Biochemist: This site on a Thermoproteota archaeon's non-specific serine/threonine protein kinase mixes greasy and acidic side chains on its strands with basic ones on a helix. How does a 68-residue minibinder complement all that?

The target is: MERLIASGAEAKIYETEFFGIPAIKKVRIEKKYRTTQLDVFLRKKRTSKEVRALHRAKKFGVPCPSVLDVHDYEIIMEKVEGISLRDSLIELSEEELAIISNRLGGIVGKLHKAGLVHNDLTGVNFILMGKERICLIDFGLVEFSEDCEDRAVDLHVFKQSVGAIDPRRRDFIVEKFLEGYRKELGEGAEEIISRLHAIERRGRYKVR

The starting binder is: MTKDEARARMNELLEERMDENGIPEENREKLRKLADRYIDRVWGHIDAEEQNEPSLRFVVKLFVKGFQ

Backbone model:
Amino acid sequence: MERLIASGAEAKIYETEFFGIPAIKKVRIEKKYRTTQLDVFLRKKRTSKEVRALHRAKKFGVPCPSVLDVHDYEIIMEKVEGISLRDSLIELSEEELAIISNRLGGIVGKLHKAGLVHNDLTGVNFILMGKERICLIDFGLVEFSEDCEDRAVDLHVFKQSVGAIDPRRRDFIVEKFLEGYRKELGEGAEEIISRLHAIERRGRYKVR
Amino acid sequence: MTKDEARARMNELLEERMDENGIPEENREKLRKLADRYIDRVWGHIDAEEQNEPSLRFVVKLFVKGFQ
């Protein structure tokens, strides 16, 4: 039995069970402004790319859902149980925040080392399982890229997201995040961080 | 490696890992079905250069860990 639990512009998310495993089914939504042939092709291609990315990320040590099944525009993956960073971040003590932020940086470092950019590193896409484990979800916007600009944009999205959730502690979170990121990615991290600062200088025209 | 070769090798690796981790028989049957389904439905979506033995070992490790 499957049950709809979220619906967005690109996909519907169902809770289900697969061979006794609690699971999530993601179904990409038809876009009627496309021809049928183009729509089917694009949805299948994007579904396949998401599966490729999840497999590669997992192999490189990124905590993310295991893919259990794929059919056309549908992915079945393990259900990740926990509370999103968006909902849990503010409740973390300073000590917990330092540890979690550093781990988040390490996760993104592994992701980038795998040649992946997530493009949606927001608080809703990091799931805290208790206060010990973190899982990165929703690879729907993922790209295969080692480009410095693309990696810096990934970090920018994260910084903007935590700034919206916890503005008072944003700089602390980002500091600890970047410590973990540097440690994991190693060489090249400073170029990416420099590009992040350059992006932020360009973006400061935006509404406050 | 061909899909048939991948299935055969995955099944060998799965049996070894289930033995090593003392997986109960009721969960072994689920794992065997999961592995066959994975080869049928997921394996073809993985990049060709990663359709290899290290990837099979990685997936088997993940599946068995999930049933402990």

Structural biologist: Every structure and binding outcome here is computed, not measured. Mutations are in the binder, and their contact partners are in the target. Each variant builds on the incumbent, the best design so far.

Biochemist: In helix 2, Leu34 touches target Phe18, while Arg37 touches Phe18 and Phe19 and pairs with Asp69. How does p.Leu34Tyr/p.Arg37His rank against the start?

Structural biologist: Below it, by prediction. Tyr34 reaches more hydrophobic surface, but His37 trades the salt bridge for a hydrogen bond, which may outweigh that gain.

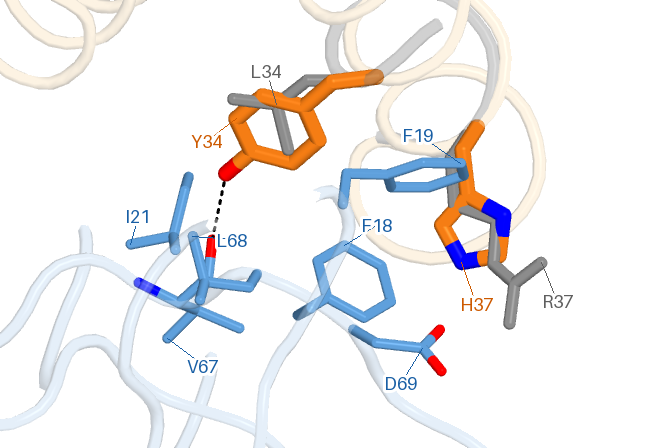
p.Leu34Tyr/p.Arg37His near target Phe18, Phe19 and Asp69, with old side chains gray, new ones orange and target residues blue. Throughout, dashed lines are the polar contacts of just the one model drawn; a bond that most other predictions lack is treated as absent in the text.

Biochemist: Asn21 in helix 1 has no stable partner; Phe58 in helix 3 lies against target Lys58 and Lys59. Does p.Asn21Val/p.Phe58Asp improve binding?

Structural biologist: Yes, greatly, in the prediction, and it becomes the incumbent. Asp58 forms a salt bridge with target Lys58, while Val21 finds no partner. Charge complementarity is the likely reason, though neither mutation is tested alone.

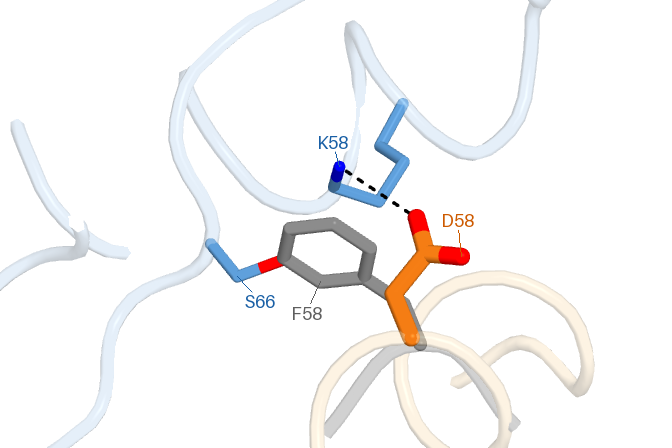
p.Phe58Asp near target Lys58 and Ser66, with the old binder overlaid on the new pose.

Biochemist: Asp58 now holds that bridge, and Tyr38 in helix 2 touches target Leu68 and hydrogen-bonds to His55. Does p.Tyr38Phe/p.Asp58Glu leave affinity intact?

Structural biologist: No, predicted affinity drops. Glu58 keeps the bridge and adds a hydrogen bond to target Ser66, but Phe38 loses the His55 bond. Either the missing hydroxyl or the longer acid could be responsible.

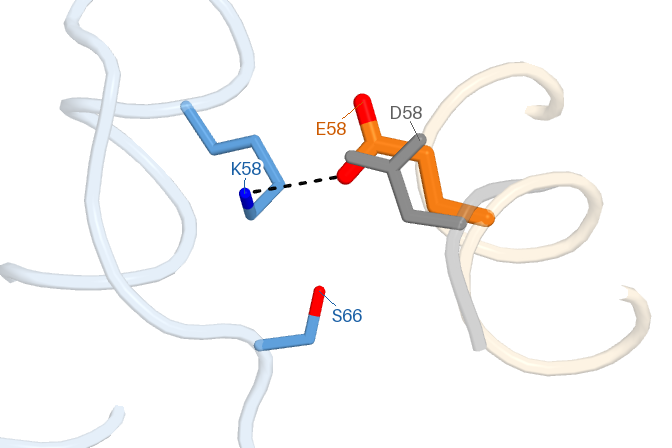
p.Asp58Glu near target Lys58 and Ser66.

Biochemist: Arg37 pairs with target Asp69; Leu62 in helix 3 touches Ile21 and Glu78. Where does p.Arg37Lys/p.Leu62His rank?

Structural biologist: Far below the incumbent in predicted binding. No reliable pose emerges, so contacts cannot explain why.

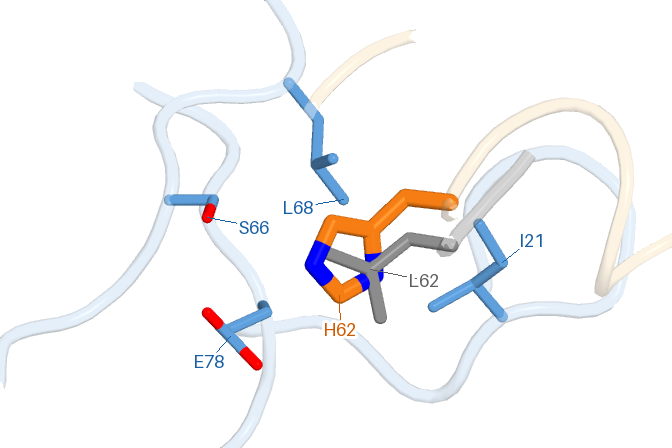
p.Leu62His near target Ile21, Leu68 and Glu78.

Biochemist: His45 in helix 2 hydrogen-bonds to target Ser48 and touches Val51 and Val70. Does changing it alongside the Asp69 partner, in p.Arg37Lys/p.His45Gln, improve binding?

Structural biologist: No, predicted binding is much worse, again with an uncertain pose. Both variants carry Lys37, hinting that charge alone cannot replace arginine, but the accompanying mutations could also be at fault.

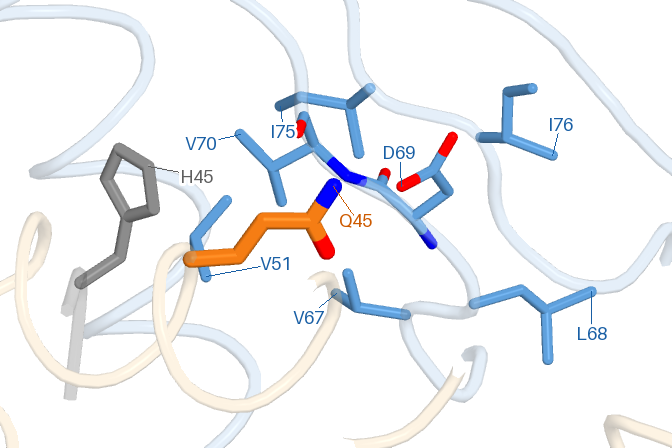
p.His45Gln overlaid on the earlier pose, near target Val51 and Val70.

Biochemist: Leu34 touches target Phe18 and Phe19; Phe63 in helix 3 touches Phe18, Ile21 and Leu68. Does affinity survive p.Leu34Asp/p.Phe63His?

Structural biologist: No, modelled affinity falls sharply. Asp34 retains only Phe19, and His63 merely grazes Phe18 and Leu68. Polar groups probably pay to shed water here and get little back.

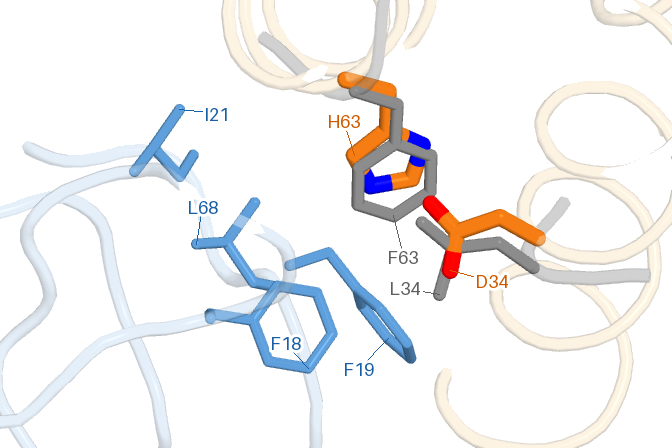
p.Leu34Asp/p.Phe63His near target Phe18, Phe19, Ile21 and Leu68.

Biochemist: Arg37 bridges to target Asp69, and the loop's Glu50 to target Arg56. How does p.Arg37Gln/p.Glu50Arg compare?

Structural biologist: It is predicted below the incumbent. Gln37 only brushes Phe18 and Asp69, and Arg50 has no lasting contact. Binder Glu49 takes over Arg56, apparently without making up for the lost bridges.

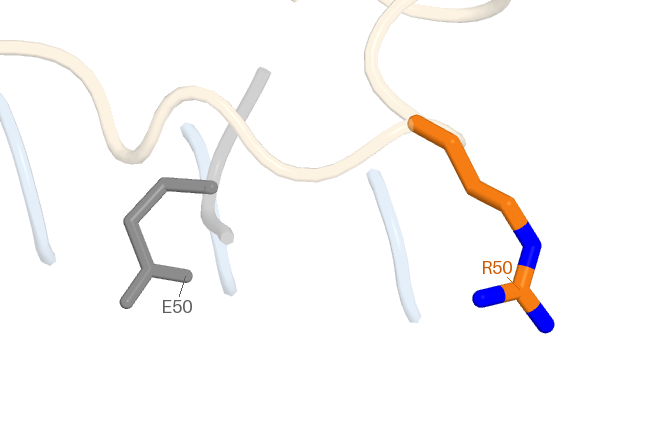
p.Glu50Arg, with the old binder overlaid on the new pose and no target residue close enough to draw.

Biochemist: Arg41 in helix 2 also pairs with target Asp69, and rests against His71. Does p.Arg41Tyr help?

Structural biologist: No, computed binding is far worse, and the binder cannot be placed reliably. Losing the positive partner for Asp69 is a plausible cause.

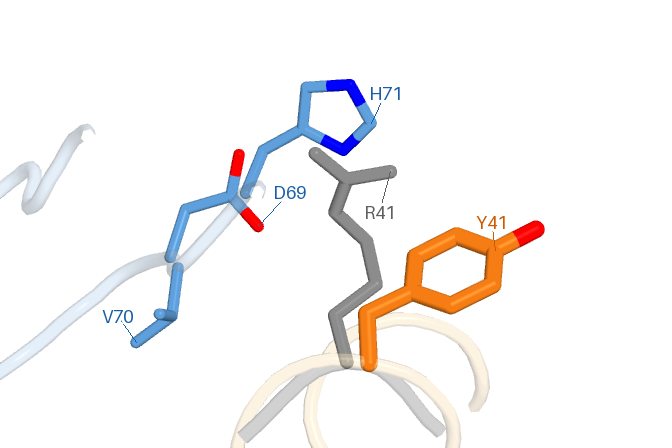
p.Arg41Tyr overlaid on the earlier pose, near target Asp69 and His71.

Biochemist: Does p.Arg41Trp/p.Glu50Leu, replacing partners of target Asp69 and Arg56, preserve affinity?

Structural biologist: No, expected affinity drops steeply. Trp41 touches only His71, and Leu50 lies against Arg52 and Arg56. Packing seems a poor substitute for the salt bridges.

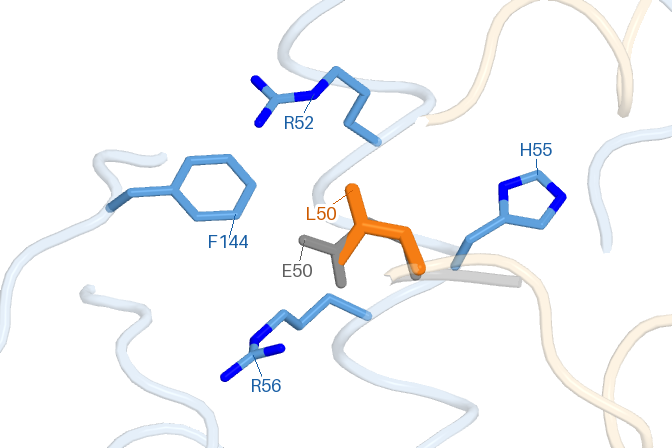
p.Glu50Leu near target Arg52, His55 and Arg56.

Biochemist: Where does p.Arg41Leu rank, at that same contact with target Asp69 and His71?

Structural biologist: Below the incumbent, as modelled. Leu41 scarcely reaches Asp69 and Val70. It lacks the charge, as tyrosine does, but may cost less because it is easier to accommodate.

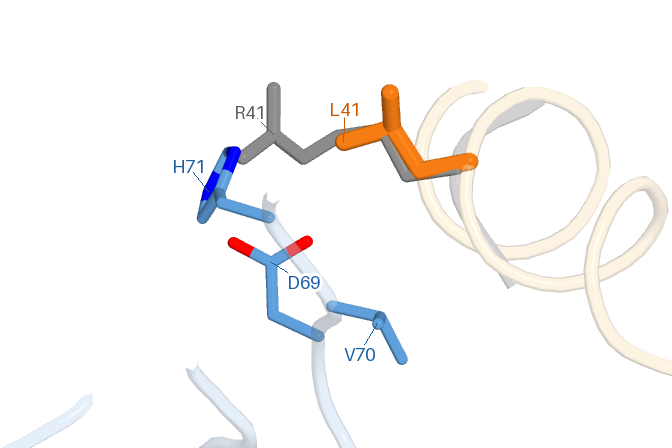
p.Arg41Leu near target Asp69, Val70 and His71.

Biochemist: Glu50 pairs with target Arg56, and Phe67 in helix 3 touches Phe19. Does p.Glu50Trp/p.Phe67Ile strengthen binding?

Structural biologist: No, it is predicted to weaken greatly. The binder shifts: Trp50 skims target Leu68 and Asp69, Ile67 disengages, and Arg37 loses its bridge. The replaced residues may help hold the orientation.

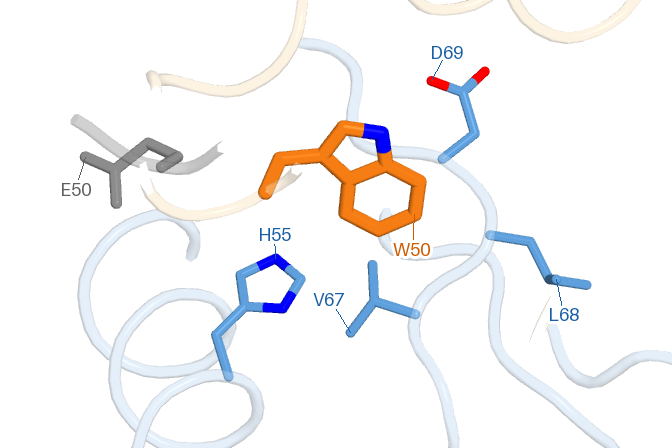
p.Glu50Trp near target Leu68 and Asp69, with the old binder overlaid on the new pose.

Biochemist: Leu34 covers target Phe18 and Phe19, and Arg41 pairs with Asp69. Is affinity intact with p.Leu34Ala/p.Arg41Glu?

Structural biologist: No, predicted affinity plunges, with no trustworthy pose. Glutamate presumably repels Asp69, while alanine offers less hydrophobic surface.

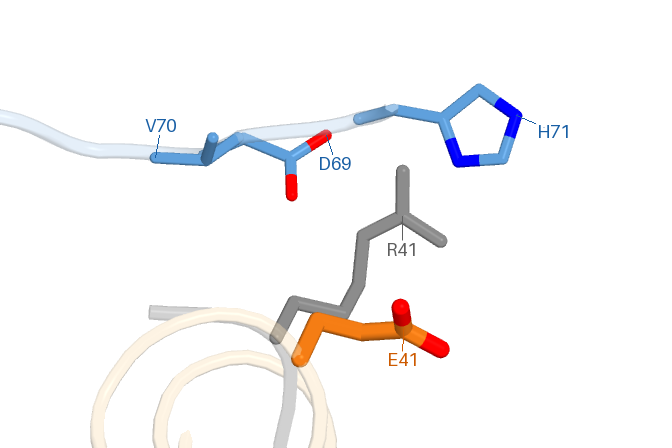
p.Arg41Glu overlaid on the earlier pose, near target Asp69 and His71.

Biochemist: Glu16 in helix 1 lacks a stable contact; Tyr38 engages target His55 and Leu68. How does p.Glu16Lys/p.Tyr38Trp rank?

Structural biologist: Above the incumbent in predicted binding, so both mutations carry forward. Trp38 keeps Leu68 and hydrogen-bonds to the backbone of target Val67. Like tyrosine and unlike phenylalanine, it combines a ring with a hydrogen-bond donor, which may matter. Lys16 finds no partner, but could contribute indirectly.

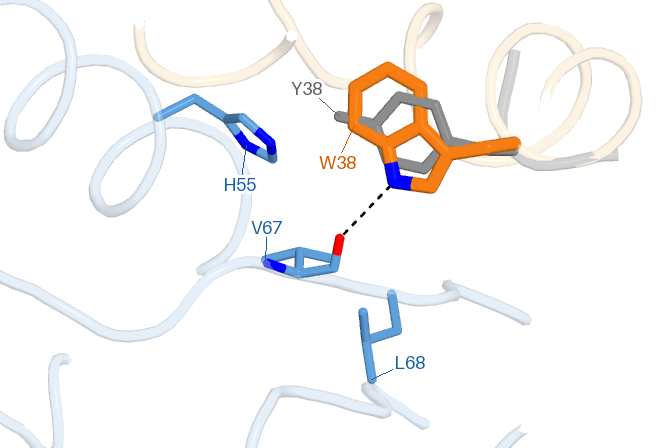
p.Tyr38Trp near target His55, Val67 and Leu68.

Biochemist: Arg41 still pairs with target Asp69, while the loop's Asp47 grazes Arg52. Does p.Arg41Trp/p.Asp47Gln improve binding?

Structural biologist: No, modelled binding is much worse, and the pose is unresolved. Given the other results at position 41, I suspect the lost arginine.

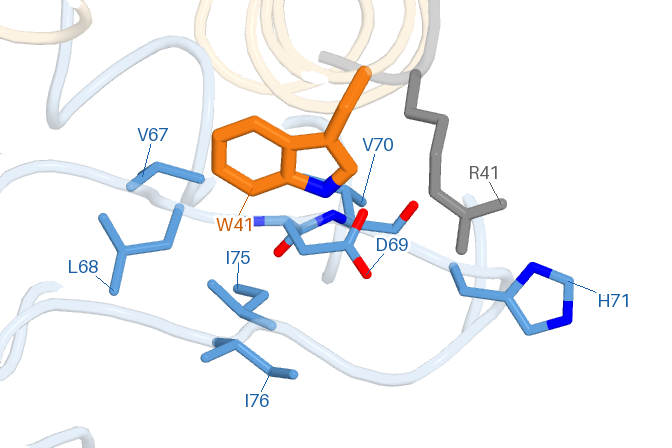
p.Arg41Trp overlaid on the earlier pose, near target Asp69, Val70 and His71.

Biochemist: The loop's Gln51 hardly reaches target Lys59. Does p.Gln51Met leave affinity unchanged?

Structural biologist: No, predicted affinity actually increases, making this the incumbent. Met51 settles against target His55, and binder Ile46 gains Val51 and Arg52, although binder Val42 loses its contacts. A flexible nonpolar side chain probably seats the loop better on the target helix.

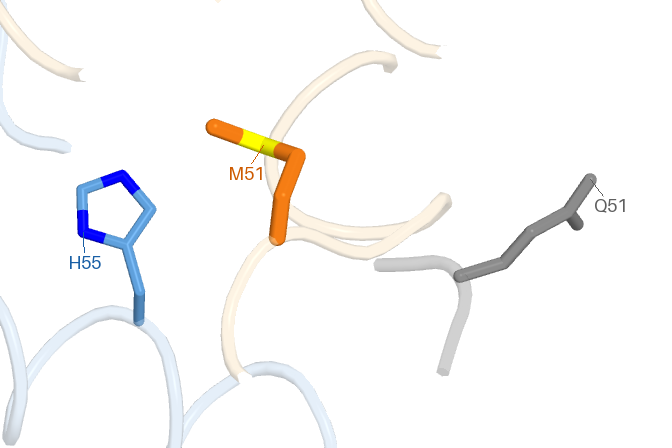
p.Gln51Met near target His55, with the old binder overlaid on the new pose.

Biochemist: Which design is best overall?

Structural biologist: The one carrying p.Glu16Lys/p.Asn21Val/p.Tyr38Trp/p.Gln51Met/p.Phe58Asp. It is predicted to bind far better than the start, with a confidently modelled interface.

Its sequence is: MTKDEARARMNELLEKRMDEVGIPEENREKLRKLADRWIDRVWGHIDAEEMNEPSLRDVVKLFVKGFQ

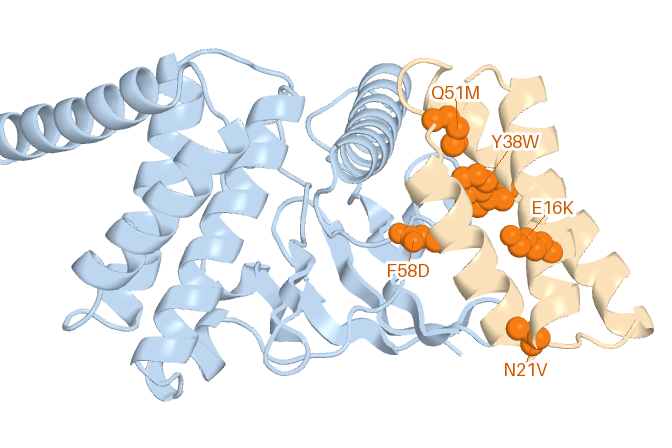
The final complex, with the target pale blue, the binder pale orange and side chains that differ from the start as orange spheres.

Biochemist: So what does this target want from a binder?

Structural biologist: The predictions favor matched charges: arginines at binder positions 37 and 41 for target Asp69, Glu50 for target Arg56, and Asp58 for target Lys58. They favor hydrophobic Leu34, Leu62, Phe63 and Phe67 over the target's Phe18, Phe19, Ile21 and Leu68. Binder Trp38 and His45 combine packing with hydrogen bonds, and Met51 covers target His55.

They disfavor neutral or acidic replacements for Arg41, polar groups on the hydrophobic patch, and giving up salt bridges for bulk. Only positions 41 and 51 are changed alone, so the advice is firmest there.